Client: The target is an anti-sigma factor antagonist from Leptospira. Its sequence: MKIIVNESDLTYEGLSDFHRKITELIDKTEIDLLLDFHKISMTLDSSTIGELMKFHSLMKAKHLTLRLINVNKLTRTVFRLNKLDSILAFEDSIPS
The starting binder, a small helical protein, has the sequence: SKEELEAEIRRIRREIDRIFFAQERLRGAGVSERNRRAYERLSARDRALMLRLMAVVEELENQ

Predicted starting complex, target first:
């Protein structure tokens, strides 16, 4: 199941709704969830990273994987430095 | 020095934590243009600190 992340999802006004939307999808899903960051040019902030870790934990509890695609290099480097790259599954693209 | 770089990493991580909770408080406050500006300033500082963290860790790895 693939979800395209918009910049509006990560804003002051949007983050709570994004949390609710994704956690509801995680609750119902029987397959891996893919978050596509191709529209996101800025490095993710800590609030967004914290949400991704919550989503990861929820998916892991169901024995499923949260996959992140098209995350820019700078953000991936930040994740590596925080030792999060071994926890979150980063991919450049997903064949379908 | 290695010790100075490690101390800087700890300082940066603490400040990132403070920003995270400040942003949480702003999301819990009523929506306003003032609060949006404060949130976005914190977001920009958070991203800048993460870039600084990357630079400090890279320097430490070169020790």
């Amino acid at each position: 199941m693939k979800i395209i992340v918009n910049e509006s999802d990560l804003t002051y006004e949007g983050l709570s709704d994004f949390h609710r939307k994704i956690t509801e999808l995680i609750d119902k899903t029987e397959i891996d969830l893919l978050l596509d960051f191709h529209k996101i040019s800025m490095t993710l902030d800590s609030s967004t990273i914290g949400e991704l870790m919550k989503f990861h934990s929820l998916m892991k509890a169901k024995h499923l994987t949260l996959r992140l695609i098209n995350v820019n290099k700078l953000t991936r480097t930040v994740f590596r430095l925080n030792k999060l790259d071994s926890i979150l599954a980063f991919e450049d693209s997903i064949p379908s | 020095s290695k010790e100075e770089l490690e101390a800087e990493i700890r300082r940066i991580r603490r400040e990132i934590d403070r920003i995270f909770f400040a942003q949480e408080r702003l999301r819990g406050a009523g929506v306003s243009e003032r609060n949006r500006r404060a949130y976005e300033r914190l977001s920009a500082r958070d991203r800048a600190l993460m870039l600084r963290l990357m630079a400090v860790v890279e320097e430490l790895e070169n020790q």
Every verdict on binding here is inferred from predicted structures; nothing has been measured.

Client: Briefly: tyrosine 39 to aspartate with leucine 53 to tryptophan, both in the binder's helix 2, and binding?

Consultant: Predicted to impair it, so the starting design remains the current lead. The binder's Tyr39 lies against the target's Tyr12, and Asp39 still touches it. Trp53 makes firmer contact with the target's Leu81 and Asn82 than Leu53 did, yet that doesn't rescue the pair. A likely reason is that a small, charged side chain is a poor stand-in for an aromatic ring beside Tyr12, though the two replacements aren't separated.

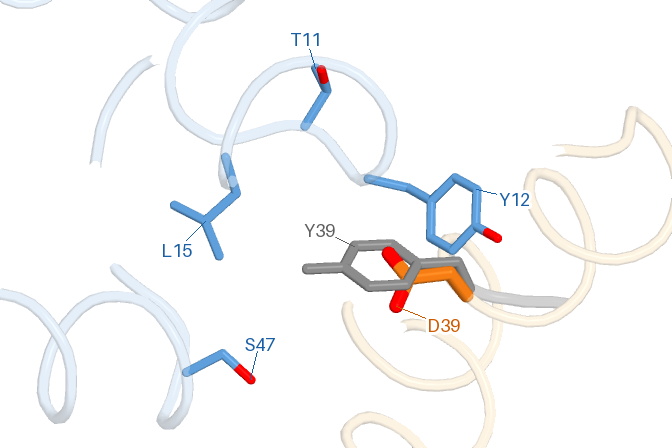
Tyrosine 39 to aspartate, with the target's Thr11, Tyr12, Leu15 and Ser47 in blue, the old side chain in gray and the new one in orange. Throughout, dashed lines are the polar contacts of just the one model drawn; a bond that most other predictions lack is treated as absent in the text.

Client: Would serine 32 to tryptophan, tyrosine 39 to leucine and methionine 50 to isoleucine help or hurt the interaction with the target?

Consultant: Hurt, by a large margin in the predictions; none is kept. Before the change, Ser32, in the loop between the helices, only grazes the target's Tyr12, Tyr39 rests on that same residue, and Met50 in helix 2 covers the target's Asp45, Ile49 and Val78. Afterwards the model finds no dependable placement for the binder, so there are no new contacts to interpret and no way to say which replacement does the damage.

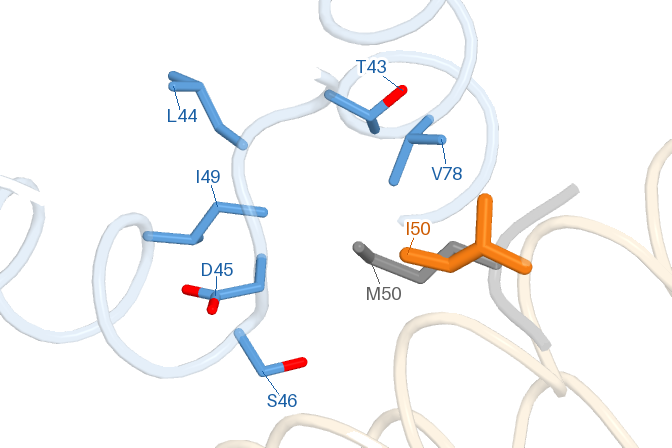
Methionine 50 to isoleucine, with the target's Thr43, Leu44, Asp45, Ser46, Ile49 and Val78.

Client: Are tyrosine 39 to phenylalanine and methionine 54 to valine, both in helix 2, gain-of-affinity substitutions?

Consultant: Yes, predicted affinity improves, and both enter the current lead. Phe39 keeps its ring against the target's Tyr12. Val54 is smaller than Met54: it holds on to the target's Thr77 and Leu81 but gives up Leu74. Elsewhere, the binder's Arg27 swaps a hydrogen bond with the target's Ser47 for a salt bridge with Glu51, although it now also sits near the like-charged Lys54. The new salt bridge may account for part of the gain; neither replacement can be credited alone.

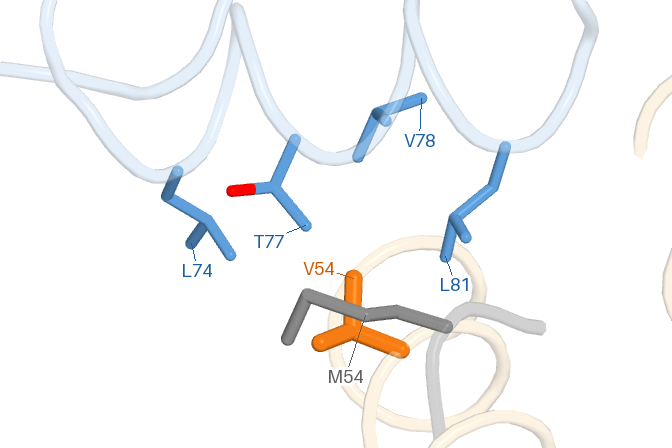
Methionine 54 to valine, with the target's Leu74, Thr77, Val78 and Leu81.

Client: Briefly: phenylalanine 20 to leucine in helix 1, with serine 43 to arginine and arginine 47 to asparagine in helix 2, and binding?

Consultant: Predicted to impair it badly; the current lead is unchanged. Leu20 still covers the target's Ser46 and Ser47. Arg43 even gains contacts, with a salt bridge to the target's Asp45 and hydrogen bonds to Ser47 and the backbone of Leu10. Asn47 is the clear loss: Arg47 lies along the target's Met42, Thr43 and Asp45, and asparagine retains only traces of that. Its shorter side chain probably can't cover the same ground, but the three changes come together.

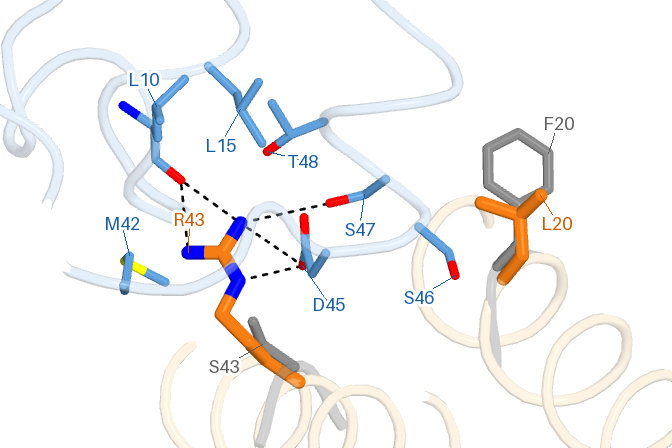
Serine 43 to arginine and phenylalanine 20 to leucine, with the target's Leu10, Leu15, Met42, Asp45, Ser46, Ser47 and Thr48.

Client: Would glutamate 24 to glycine in helix 1, plus aspartate 46 to serine and leucine 51 to arginine in helix 2, help or hurt the interaction with the target?

Consultant: Hurt, and heavily, according to the predictions; all three are dropped. Gly24 removes a negative charge that sat near the target's Glu51, which ought to be harmless. Ser46, however, loses the hydrogen bonds Asp46 makes to the side chain and backbone of the target's Ser46. Arg51 still touches the target's Leu74, as Leu51 did, but a charged group is probably less suited to that oily neighbor. The step doesn't show which loss matters most.

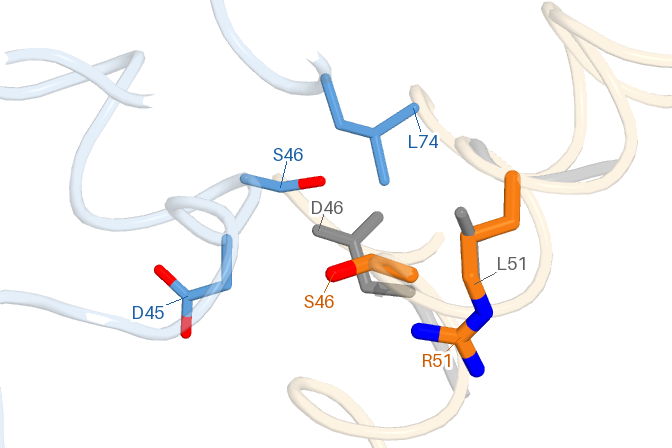
Aspartate 46 to serine and leucine 51 to arginine, with the target's Asp45, Ser46 and Leu74.

Client: Is glutamine 23 to methionine in helix 1, joined by alanine 29 to leucine in the loop, a gain-of-affinity change?

Consultant: Yes, affinity is predicted to improve, and both replacements are carried forward. Gln23 has a hydrogen bond to the target's Ser47; Met23 gives that up and lies against Asp45 instead. The neighboring Glu24 picks up a hydrogen bond to Ser47, which may offset the loss. Residue 29 has no lasting contact with the target before or after, so the contacts only partly explain the gain.

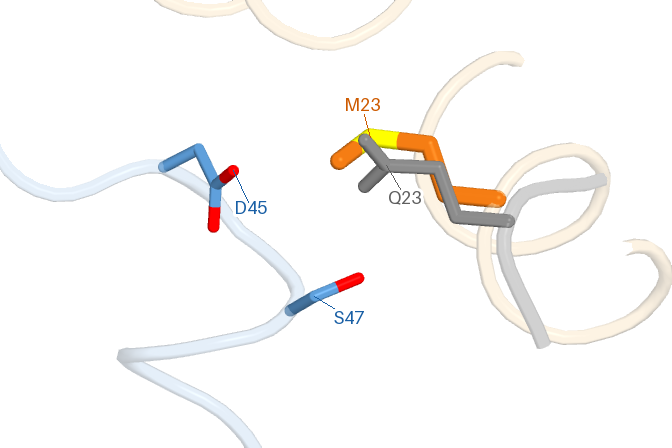
Glutamine 23 to methionine, with the target's Asp45 and Ser47.

Client: Briefly: phenylalanine 20 to threonine, methionine 23 to asparagine and leucine 53 to histidine, and binding?

Consultant: Predicted to impair it severely, so the current lead stands. In helix 1, Thr20 only brushes the target's Ser46, where Phe20 covers both Ser46 and Ser47. Asn23 loses Met23's contact with Asp45, and Glu24's hydrogen bond to Ser47 disappears. In helix 2, His53 sits more firmly on the target's Leu81 than Leu53 does, without compensating. The likeliest reason is the loss of bulk along helix 1, from two replacements at once.

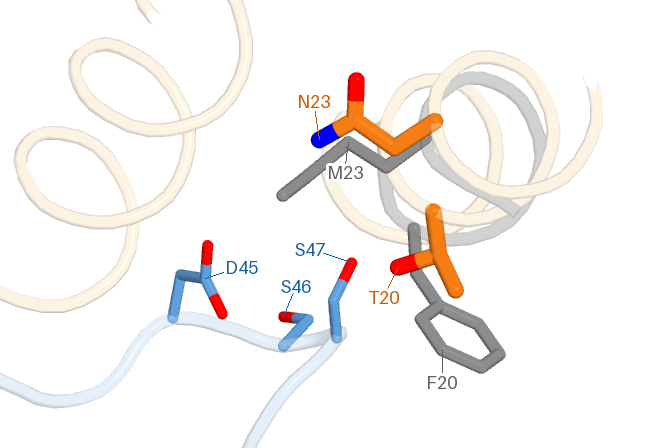
Phenylalanine 20 to threonine and methionine 23 to asparagine, with the target's Asp45, Ser46 and Ser47.

Client: Would arginine 13 to histidine and arginine 27 to lysine, both in helix 1, help or hurt the interaction with the target?

Consultant: Hurt, the predictions say; neither is kept. His13 exchanges a hydrogen bond to the backbone of the target's Leu81 for one to Asn82. Lys27 keeps the salt bridge with Glu51 and gains a hydrogen bond to Ser47, but no longer lies against Tyr12. Lysine carries the same charge as arginine without its broad, flat end group, which may be why that contact goes. Glu24 also loses its bond to Ser47.

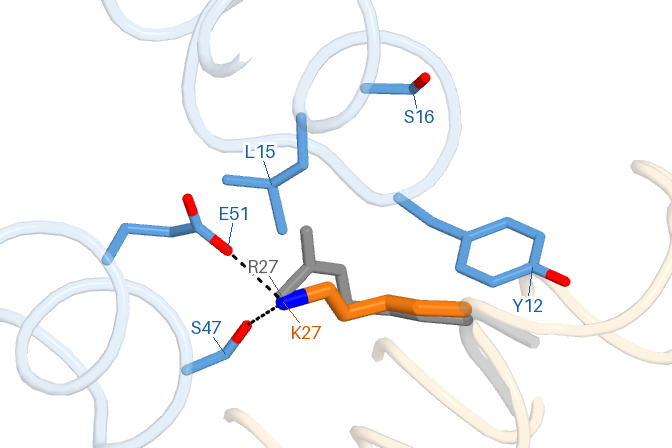
Arginine 27 to lysine, with the target's Tyr12, Leu15, Ser16, Ser47 and Glu51.

Client: Is arginine 27 to lysine a gain-of-affinity substitution when paired with arginine 47 to histidine instead?

Consultant: No, the pair is predicted to reduce affinity, and the current lead holds. Lys27 behaves as in the previous step: Glu51 kept, Tyr12 lost. His47 reaches the target's Thr43, with a hydrogen bond to its backbone, but abandons Met42 and Asp45. Histidine's smaller reach is a plausible cause. Lysine 27 has now ranked lower in two pairings, though never on its own.

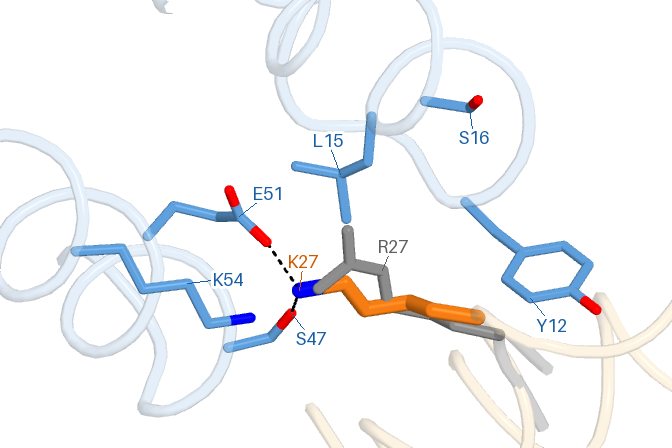
Arginine 27 to lysine, with the target's Tyr12, Leu15, Ser16, Ser47, Glu51 and Lys54.

Client: Briefly: leucine 26 to histidine in helix 1 and leucine 53 to phenylalanine in helix 2, and binding?

Consultant: Predicted to impair it; both are set aside. Leu26 matters through its backbone, which hydrogen-bonds to the target's Tyr12, and with His26 that bond is gone. The loop's Val31 also comes away from Tyr12. Phe53 gains ground on the target's Val78 and Leu81, but the pair still ranks lower. The weakened hold on Tyr12 is the probable reason.

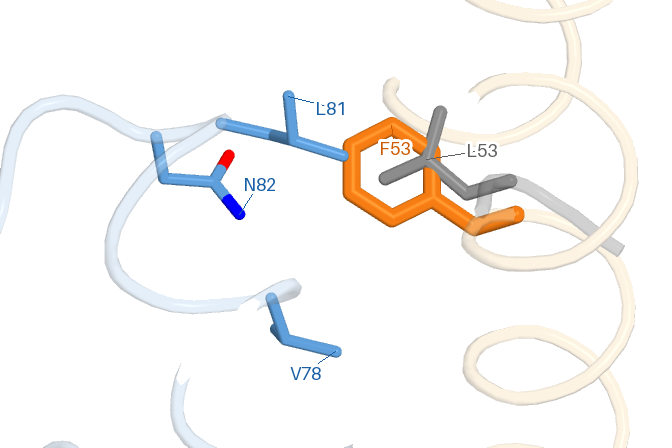
Leucine 53 to phenylalanine, with the target's Val78, Leu81 and Asn82.

Client: Would arginine 27 to histidine, asparagine 35 to valine and valine 54 to isoleucine help or hurt the interaction with the target?

Consultant: Hurt, with a large predicted drop, so nothing changes in the current lead. His27 still lies against the target's Tyr12 and Leu15 but has no salt bridge with Glu51. At the start of helix 2, Val35 keeps Asn35's contact with Tyr12. Ile54 exchanges Leu74 for Val78 while keeping Thr77 and Leu81. The missing salt bridge is the clearest loss, and probably contributes, but the trio can't be untangled.

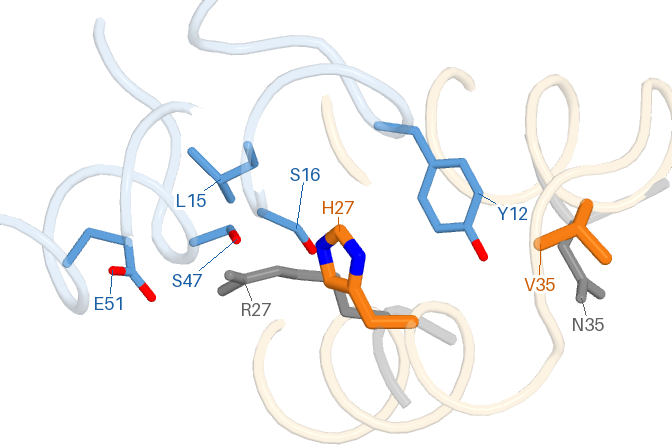
Arginine 27 to histidine and asparagine 35 to valine, with the target's Tyr12, Leu15, Ser16, Ser47 and Glu51.

Client: Are phenylalanine 39 back to tyrosine, aspartate 46 to asparagine and methionine 50 to histidine, all in helix 2, gain-of-affinity substitutions?

Consultant: Yes, predicted affinity improves, and all three join the current lead. Tyr39 holds the target's Tyr12 just as Phe39 did. Asn46 keeps both hydrogen bonds to the target's Ser46, side chain and backbone, and still touches Asp45. His50 trades Met50's packing on Asp45 and Ser46 for a hydrogen bond to Ser46, and stays against Val78. One likely benefit is that neutral asparagine no longer sets a negative charge beside Asp45, though the credit remains shared.

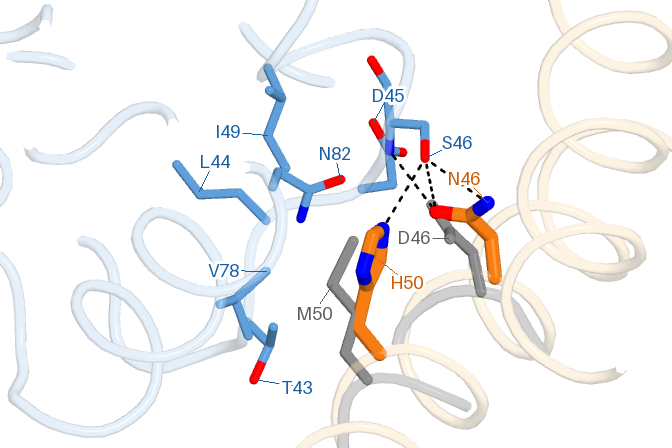
Methionine 50 to histidine and aspartate 46 to asparagine, with the target's Thr43, Leu44, Asp45, Ser46, Ile49, Val78 and Asn82.

Client: Is the helix 2 pair of asparagine 35 to leucine and serine 43 to tyrosine a gain-of-affinity change?

Consultant: No, it is predicted to reduce affinity greatly; both are rejected. In the current lead, Asn35 rests on the target's Tyr12 and Ser43 hydrogen-bonds to Asp45. With the replacements, the model can't place the binder reliably, so the contacts offer no explanation. Tyrosine is much larger than serine and may not fit there, but that is only a guess.

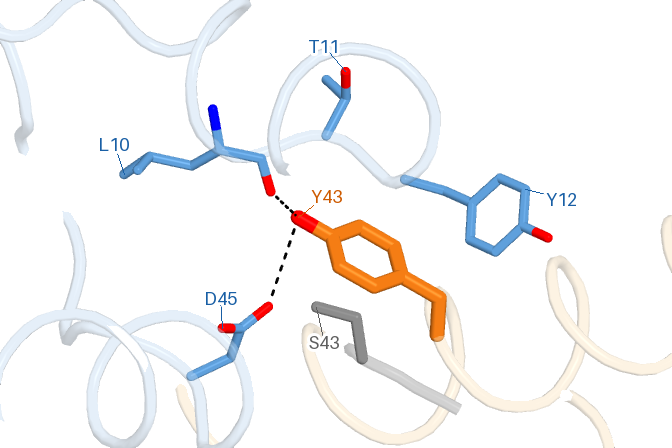
Serine 43 to tyrosine, with the target's Leu10, Thr11, Tyr12 and Asp45.

Client: Briefly: asparagine 46 to histidine and valine 57 to tyrosine, also in helix 2, and binding?

Consultant: Predicted to impair it strongly, leaving the current lead as it was. Asn46 supplies the two hydrogen bonds to the target's Ser46, and Val57 sits on Leu81. Once both are replaced, the predicted placement is again too uncertain to read. Both newcomers are bulkier, which may be the trouble, but nothing shows which one is at fault.

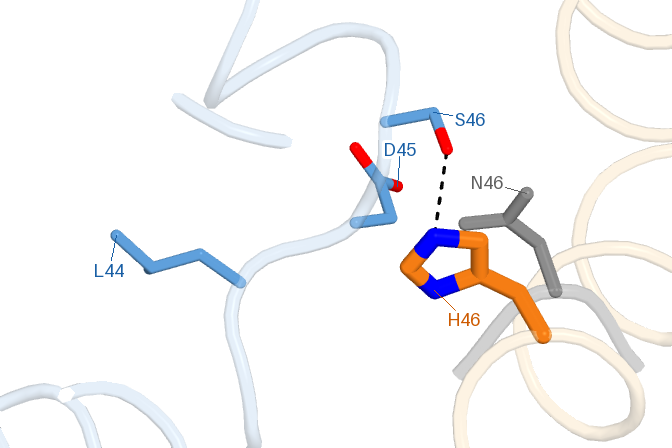
Asparagine 46 to histidine, with the target's Leu44, Asp45 and Ser46.

Client: Would serine 43 to asparagine and leucine 51 to glutamate help or hurt the interaction with the target?

Consultant: Hurt, by a wide predicted margin; neither is adopted. Asn43 keeps the hydrogen bond to the target's Asp45 and adds packing on it. Glu51 still touches Leu74 but loses Thr43, and Arg47 lets go of Leu44. A charged group in place of an oily one beside Leu74 is the likelier culprit, though the pair isn't split.

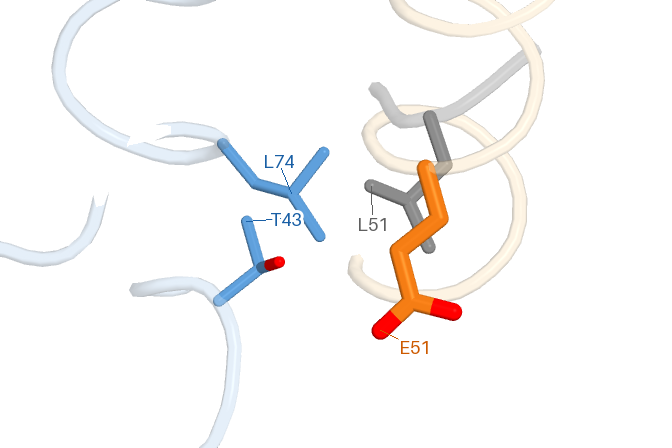
Leucine 51 to glutamate, with the target's Thr43 and Leu74.

Client: Is valine 31 to proline in the loop, together with tyrosine 39 to phenylalanine, a gain-of-affinity change?

Consultant: No, predicted affinity is about the same, so the current lead keeps Val31 and Tyr39. Pro31 has only a faint contact with the target's Tyr12, where Val31 packs properly. Phe39 keeps its place on Tyr12, which suggests that the ring matters more there than tyrosine's hydroxyl.

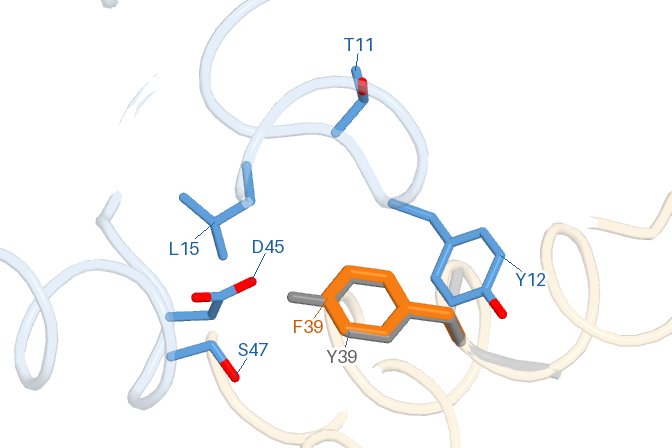
Tyrosine 39 to phenylalanine, with the target's Thr11, Tyr12, Leu15, Asp45 and Ser47.

Client: Which design comes out best overall, and how does it compare with the start?

Consultant: It is the current lead from the step that brought in Asn46 and His50, and it is predicted to bind far better than the start. It differs by Met23, Leu29, Asn46, His50 and Val54. Its sequence: SKEELEAEIRRIRREIDRIFFAMERLRGLGVSERNRRAYERLSARNRALHLRLVAVVEELENQ

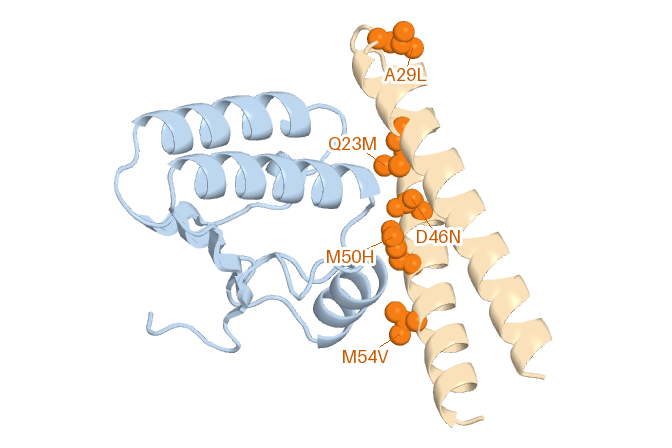
The whole final complex, target in pale blue and binder in pale orange, with the side chains that differ from the start as orange spheres.

Client: What does this target want from a binder, then?

Consultant: The predictions favor three kinds of contact. Around the target's Tyr12, they favor an aromatic ring at binder position 39, tyrosine or phenylalanine, and arginine at 27, which also pairs with Glu51. Lysine and histidine at 27 appear only in lower-ranked combinations.

Along the target's Met42 to Ser47, they favor a long arginine at 47, phenylalanine at 20, methionine at 23, and a small serine at 43. Asparagine suits 46, where it bonds to Ser46 without adding charge near Asp45; histidine at 50 arrives in the same successful step.

Against the target's Leu74, Thr77 and Leu81, they favor oily side chains: leucine at 51, and valine at 54 and 57. Avoid charge at 51, where both arginine and glutamate accompany large drops. Be wary of enlarging residue 53 too: tryptophan, histidine and phenylalanine all gain contact there, yet every combination containing them ranks lower. Since the replacements were always tried in groups, these are leanings, not proofs.